User: The target is a thioredoxin domain-containing protein from Clonostachys, possibly just one domain of it, and the binder is a nanobody.

Target sequence: MPVRNITSEDAFDNLLVENRVAVIEFYSSTSGSCRAIASVFAHCSDWEKFHAVSFFRVDAGELPQLSEHRGVTAMPTFQLYVGGDKVDEIKGSNQTALVGLIEAVL

Starting nanobody: QVQLVESGGGLVQAGGSLRLSCAVSGRTDSIRAMGWFRQAPGKEREFVAGILRFNGKTYVADSAKGRFTISRDNAKNSVYLQMDSLKPEDTALYYCAAGPKYIFGHDYSEEDFDYWGQGTQVTVSS

Where is the site?

Model: It spans target strand residues, including Val82 and Asp85 to Glu89, and a neighbouring helix bearing Ala104 and Val105. The nanobody's CDR2 lies along the strand, CDR3 covers a hydrophobic patch between strand and helix, and CDR1 reaches target Asp88. Numbering is sequential along each chain and follows no antibody scheme. All structures and binding outcomes here are computed rather than measured.

User: What does Gly105Asp do in the nanobody's CDR3?

Model: Predicted affinity is lower than for the starting design. Glycine has no stable contact with the target, while aspartate forms a salt bridge with target Arg20. Losing glycine's backbone freedom may cost more than an exposed charge pair returns.

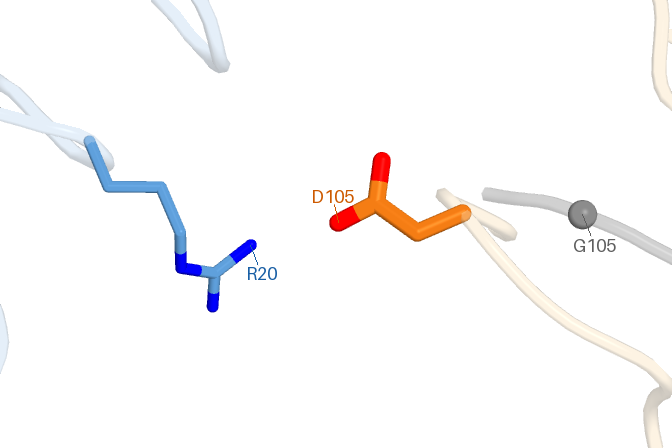
Gly105Asp beside target Arg20, with the old side chain gray, the new one orange and target residues blue. Only one of the repeated predictions is pictured each time, with dashes for its possible hydrogen bonds; some don't hold up in repeat predictions, and the text doesn't count them.

User: What about Leu52Ile/Phe104Pro?

Model: The pair is predicted to be damaging. In CDR2, Leu52 rests against target Val87, which isoleucine only grazes. In CDR3, Phe104 covers target Val82, Val87 and Val105, whereas proline keeps just Val82. Thinner hydrophobic coverage is a plausible cause, though the two effects cannot be separated.

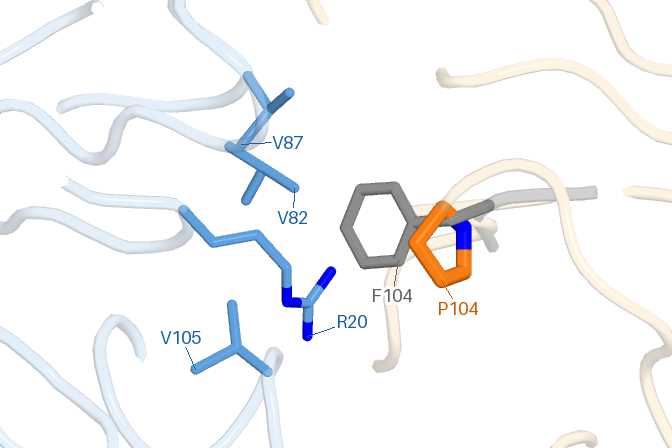
Phe104Pro with target Arg20, Val82, Val87 and Val105.

User: How does Arg32Ser/Phe54Trp fare?

Model: Its predicted affinity is far lower. Arg32 in CDR1 normally forms a salt bridge with target Asp88 and touches Ala104, while Phe54 in CDR2 lies along target Lys86 to Glu89. The variant has no reliable modelled placement, so its contacts are unknown. Serine gives up the charge, and tryptophan may be too bulky.

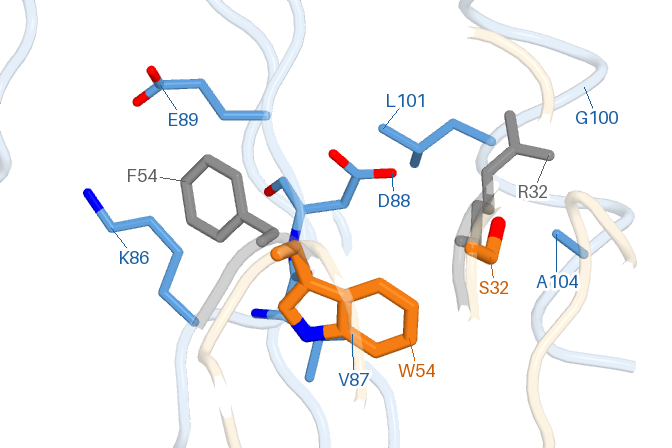
Arg32Ser/Phe54Trp laid onto the earlier design's pose, near target Lys86 to Glu89 and Ala104.

User: And Ile103Arg in CDR3?

Model: This replacement lowers predicted affinity. Ile103 has no lasting target contact. Arginine adds a hydrogen bond to the backbone of target Leu106, and binder Tyr102 gains one to the backbone of target Val87, but binder Phe104 loses target Val105. The loop seems to shift, trading away useful hydrophobic contact in this setting.

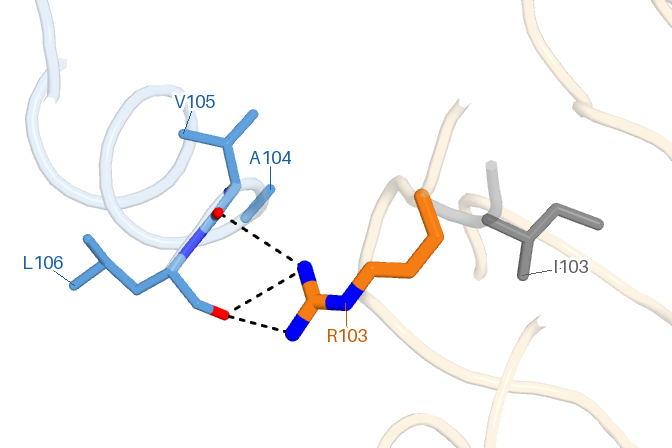
Ile103Arg with target Ala104, Val105 and Leu106.

User: What happens with Lys101Tyr?

Model: It is predicted to be severely damaging. Lys101 in CDR3 only brushes target Ala104, yet with tyrosine the nanobody cannot be placed with confidence. That light contact does not explain so large a loss; the charge or the loop's shape may matter.

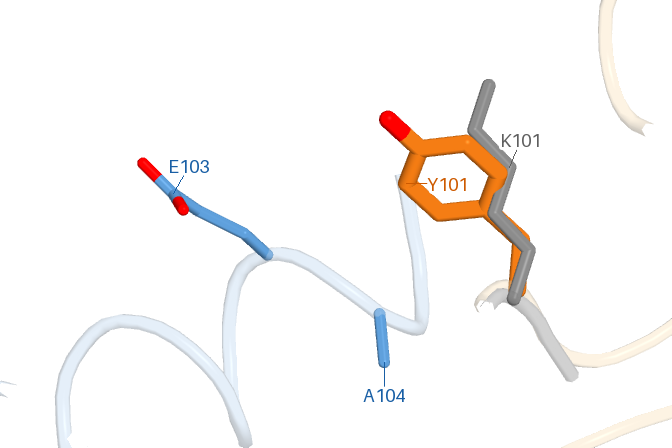
Lys101Tyr near target Glu103 and Ala104.

User: What is the result for Phe54Trp/Lys57Glu, both in CDR2?

Model: Predicted affinity is much lower. The starting design has Phe54 along the target strand and Lys57 in a salt bridge with target Asp85, and the variant yields no dependable pose. Glutamate would put like charges together, but tryptophan could also be responsible.

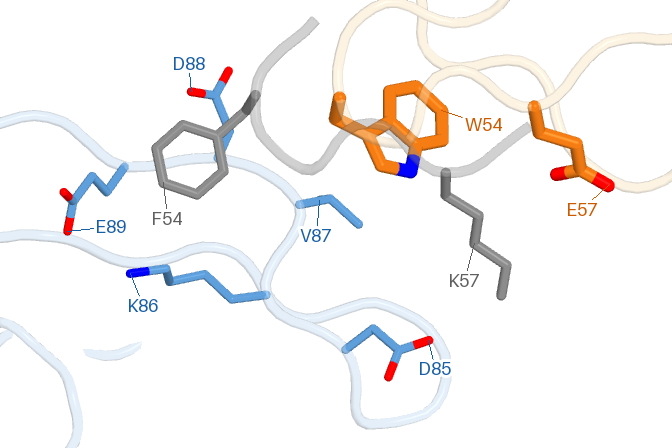
Phe54Trp/Lys57Glu with target Asp85 to Glu89.

User: And Phe54Met/Tyr102Met?

Model: This variant is predicted to be very damaging. Tyr102 in CDR3 sits against target Leu80, Asp88, Ala104 and Val105, hydrogen bonds to Asp88, and shares a backbone hydrogen bond with Ala104. With flexible methionines replacing both it and Phe54, no convincing complex emerges, perhaps because both loops lose shape complementarity at once.

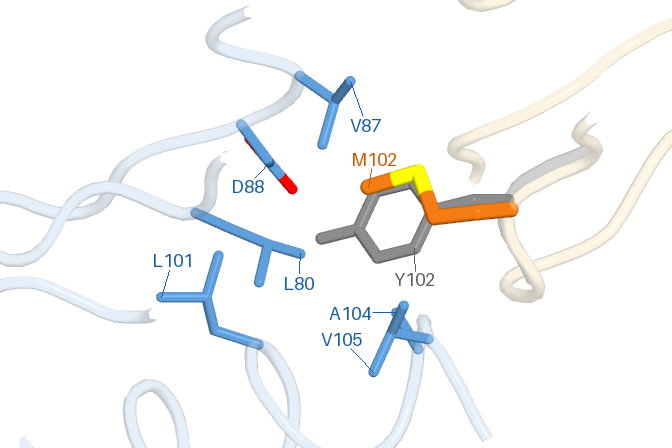
Tyr102Met among target Leu80, Val87, Asp88, Ala104 and Val105.

User: How about Phe104Glu/Phe113Tyr in CDR3?

Model: Predicted affinity is lower. Glu104 forms a salt bridge with target Arg20 and still meets Val82, but loses phenylalanine's contacts with Val87 and Val105. Binder position 113 has no consistent target contact with either side chain. The charge pair probably fails to repay the lost hydrophobic cover, although an indirect effect of Tyr113 remains possible.

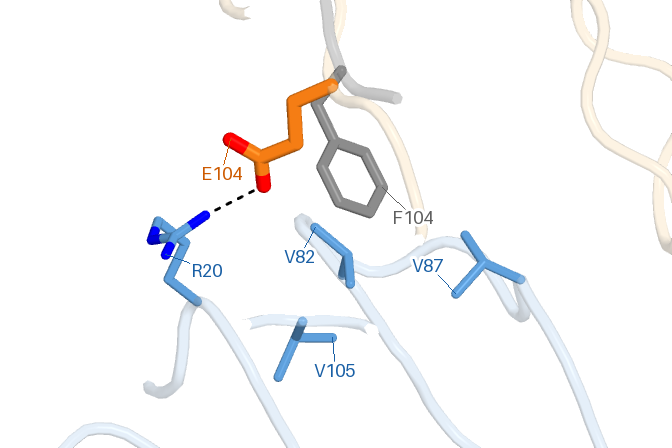
Phe104Glu with target Arg20, Val82, Val87 and Val105.

User: What does Phe54Met/Tyr102His give?

Model: A far lower predicted affinity, with no trustworthy pose. Histidine keeps a ring at binder position 102, but is smaller and more polar than tyrosine, and may suit target Leu80 and Val105 poorly. Losing the Phe54 ring from the strand could matter just as much.

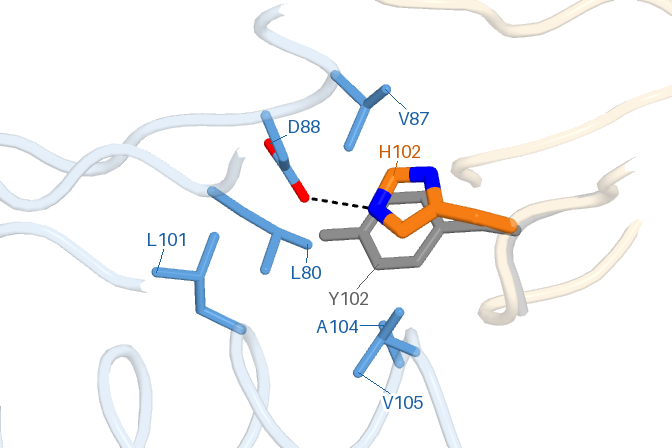
Tyr102His among target Leu80, Val87, Asp88, Ala104 and Val105.

User: And Phe54Leu/Tyr102Leu?

Model: This too is predicted to be highly damaging, so the starting design remains the running best. The variant's placement is unresolved. Leucines preserve hydrophobic character but supply neither Phe54's flat face nor Tyr102's hydrogen bond to target Asp88, suggesting that hydrophobicity alone is insufficient across these positions.

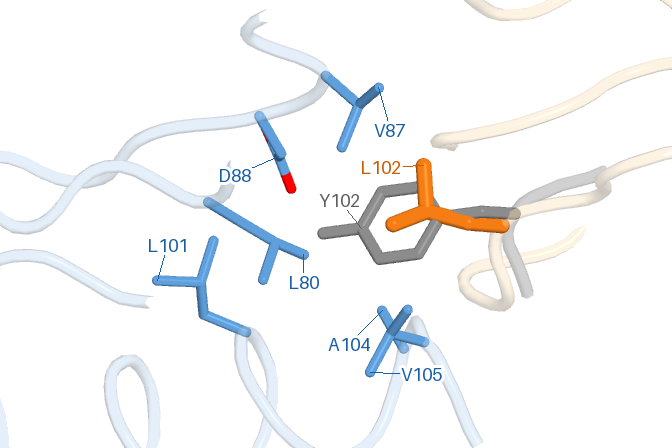
Tyr102Leu among target Leu80, Val87, Asp88, Ala104 and Val105.

User: What about Tyr102Ile/Phe104Pro?

Model: The pair is predicted to be advantageous and becomes the running best. Ile102 gives up tyrosine's side-chain contacts, including the hydrogen bond to target Asp88, but settles against Val87 and keeps the backbone bond to Ala104. Pro104 keeps target Val82, leaves Val87 and Val105, and meets Arg20. A beta-branched residue and a proline both restrict the backbone, so together they may hold CDR3 in a suitable shape. Since proline alongside Leu52Ile lowers predicted affinity, its value may depend on its neighbours.

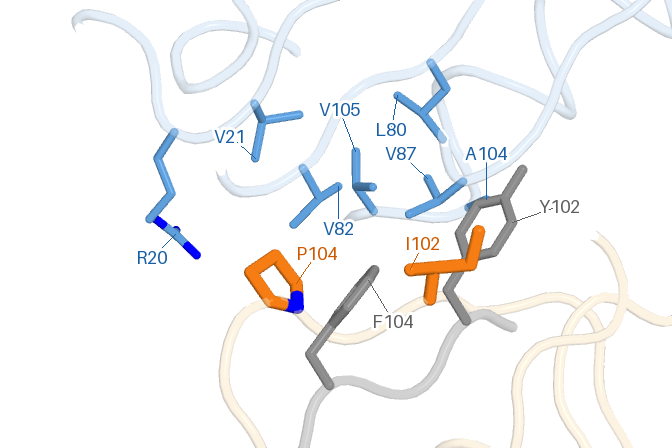
Tyr102Ile/Phe104Pro with target Arg20, Val82, Val87 and Ala104.

User: On that design, what does Arg32Asp do?

Model: Predicted affinity is far lower, and no reliable pose remains. Arginine's salt bridge to target Asp88 and its reach to Ala104 give way to a short acid that would probably repel Asp88. As a lone replacement, this points directly to the importance of binder position 32.

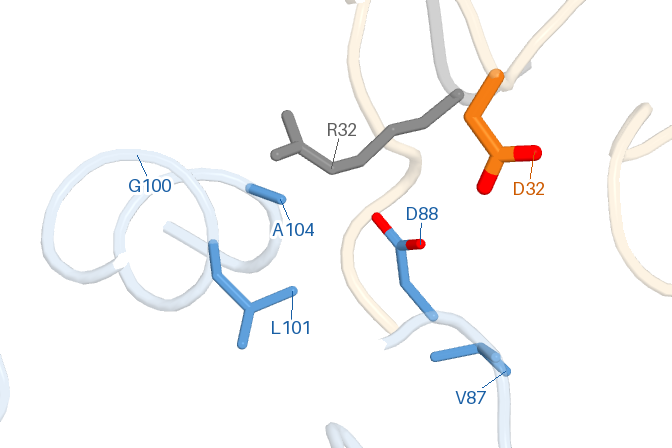
Arg32Asp laid onto the earlier design's pose, near target Val87, Asp88 and Ala104.

User: How does Leu52Glu/Phe54Met fare?

Model: It is predicted to be strongly damaging. Leu52 and Phe54 both cover target Val87, and the variant cannot be positioned with any certainty. Burying glutamate against valine, near the target's acidic residues, would likely be costly, though methionine may share the blame.

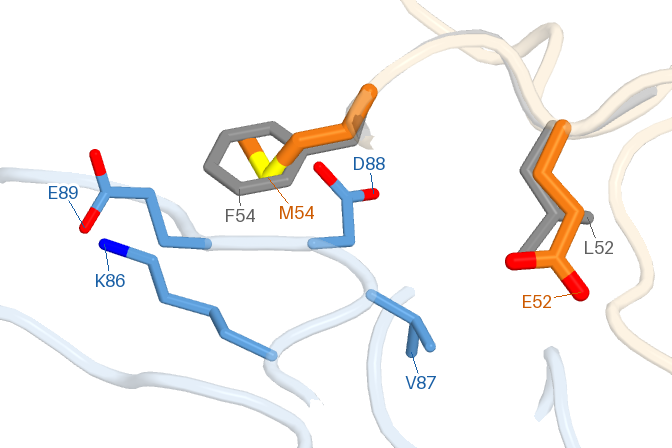
Leu52Glu/Phe54Met with target Lys86 to Glu89.

User: And Phe54Leu/Ile102Leu?

Model: Predicted affinity is much lower. In the running best, Phe54 and Ile102 both lean on target Val87; with leucines there is no credible arrangement to inspect. Removing the ring at 54 or moving the branch point at 102 could spoil the fit.

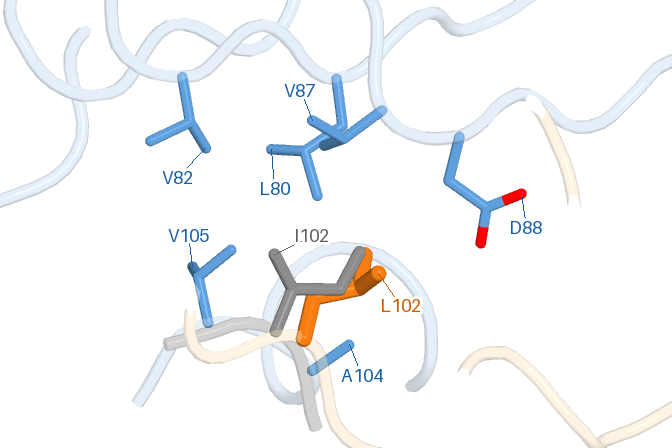
Ile102Leu among target Leu80, Val82, Val87 and Ala104.

User: What comes of Arg32Ser/Asn55Gln?

Model: This variant is predicted to be severely damaging, and its pose is uncertain. Serine cannot reproduce the salt bridge to target Asp88. Asn55 in CDR2 hydrogen bonds to the backbone of target Lys86, and the longer glutamine may overshoot. The result fits a need for Arg32, but leaves the effect of glutamine alone open.

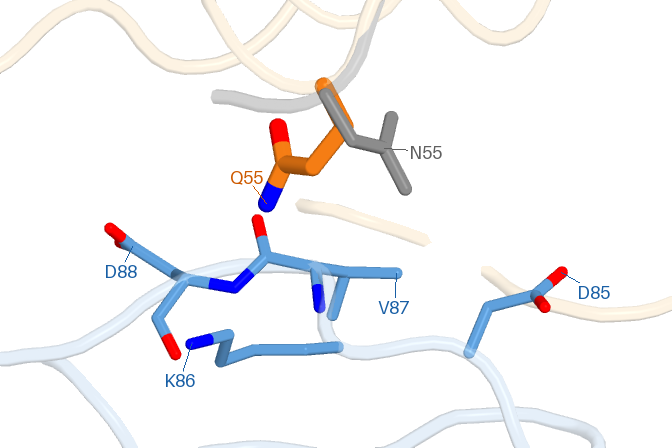
Asn55Gln laid onto the earlier design's pose, beside target Asp85 to Asp88.

User: What does Ile103Arg do on the current running best?

Model: Here predicted affinity is higher, and the replacement is carried forward. Neither side chain holds a stable target contact, so direct contacts do not explain the gain. Arginine may suit an exposed position near an acidic surface. The same replacement is predicted to be damaging between Tyr102 and Phe104, so its effect depends on the surrounding loop.

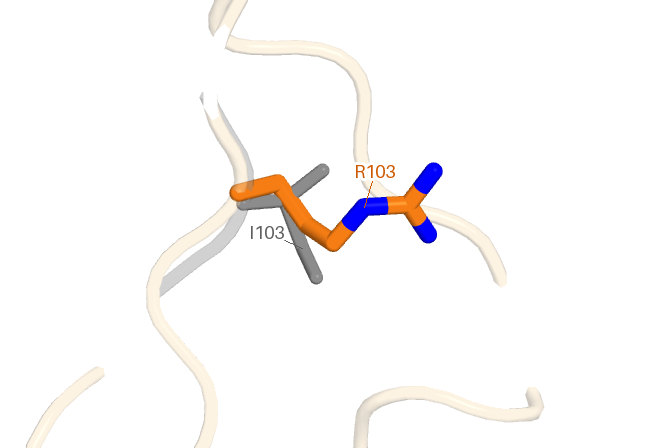
Ile103Arg, with no target residue close enough to be drawn.

User: What about Ile102Tyr, restoring the original residue?

Model: Predicted affinity is far lower. Tyrosine keeps the contact with target Val87 and the backbone bond to Ala104, lies against Leu80, Asp88 and Ala104, and hydrogen bonds to Asp88 and the Val87 backbone. Binder Lys101 also gains a hydrogen bond to the backbone of target Leu106. These richer contacts do not account for the loss; perhaps the ring strains a loop that now holds Arg103 and Pro104. In this setting, the predictions clearly favor isoleucine.

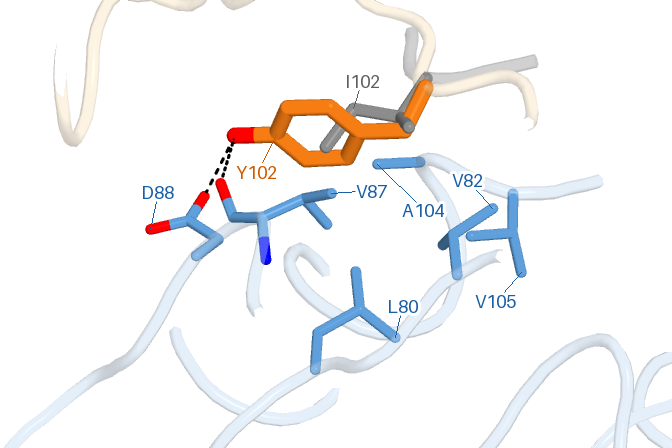
Ile102Tyr with target Leu80, Val87, Asp88 and Ala104.

User: And Leu52Ile/Lys101Arg?

Model: The pair is predicted to be advantageous, and both replacements join the running best. Ile52 rests on target Val87 as leucine does. Lys101, which in the preceding running best contacts target Ala104 and hydrogen bonds to the Glu103 backbone, becomes an arginine that only skims Ala104. The contacts offer no clear reason for the gain, and neither replacement can take sole credit.

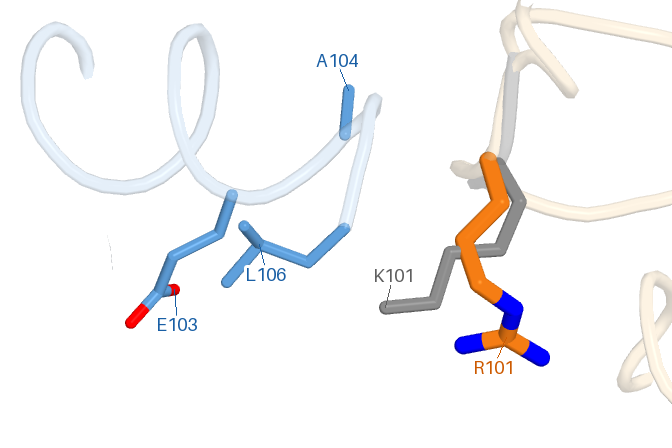
Lys101Arg near target Glu103, Ala104 and Leu106.

User: What happens with Phe54Lys/Asn55Asp?

Model: Predicted affinity is much lower, with no well-defined complex. Lysine removes the aromatic face lying along target Lys86 to Glu89. Aspartate lacks asparagine's hydrogen bond donor, which may forfeit the link to the Lys86 backbone, and it brings negative charge toward an acidic strand.

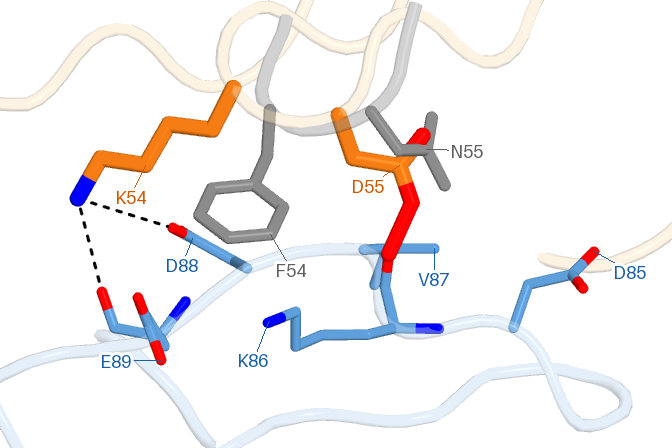
Phe54Lys/Asn55Asp with target Asp85 to Glu89.

User: Which design is best overall?

Model: The one carrying Leu52Ile/Lys101Arg/Tyr102Ile/Ile103Arg/Phe104Pro. Its predicted affinity is far higher than the starting design's, and its interface is modelled with confidence.

Final sequence: QVQLVESGGGLVQAGGSLRLSCAVSGRTDSIRAMGWFRQAPGKEREFVAGIIRFNGKTYVADSAKGRFTISRDNAKNSVYLQMDSLKPEDTALYYCAAGPRIRPGHDYSEEDFDYWGQGTQVTVSS

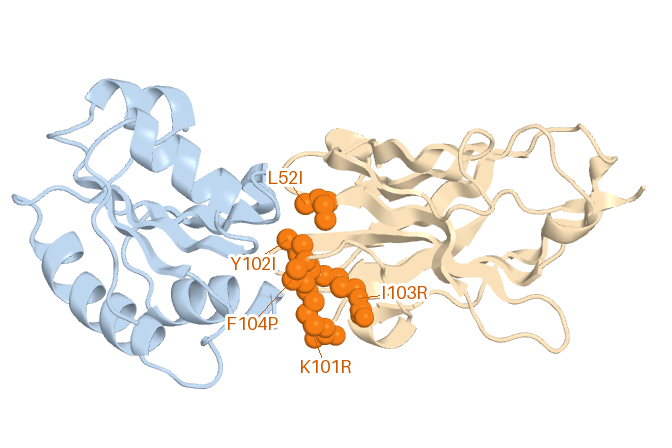
The whole final complex, with the target pale blue, the binder pale orange and side chains that differ from the start as orange spheres.

User: What does this target want from a binder?

Model: The predictions favor hydrophobic cover over target Val87, flanked by positive partners for its acids. Binder Ile52, Phe54 and Ile102 supply the cover, while Arg32 pairs with target Asp88 and Lys57 with target Asp85. Binder Asn55 and the backbone of Ile102 hydrogen bond to the target backbone at Lys86 and Ala104, respectively. Every variant replacing Phe54 has far lower predicted affinity, although none changes it alone.

In CDR3, the predictions favor Ile102 together with Pro104, which in the final design sits against target Arg20 and Val21. They also favor a positive side chain at binder position 101 and, within that loop, arginine at 103.

They argue against acids at binder position 32 and, less directly, at 52, 55 and 57, against tyrosine at 101, and against tyrosine at 102 beside Arg103 and Pro104. Variants that reach target Arg20 with an acid at 104 or 105 also have lower predicted affinity. A compatible set of loop residues appears to matter more here than an added salt bridge or hydrogen bond.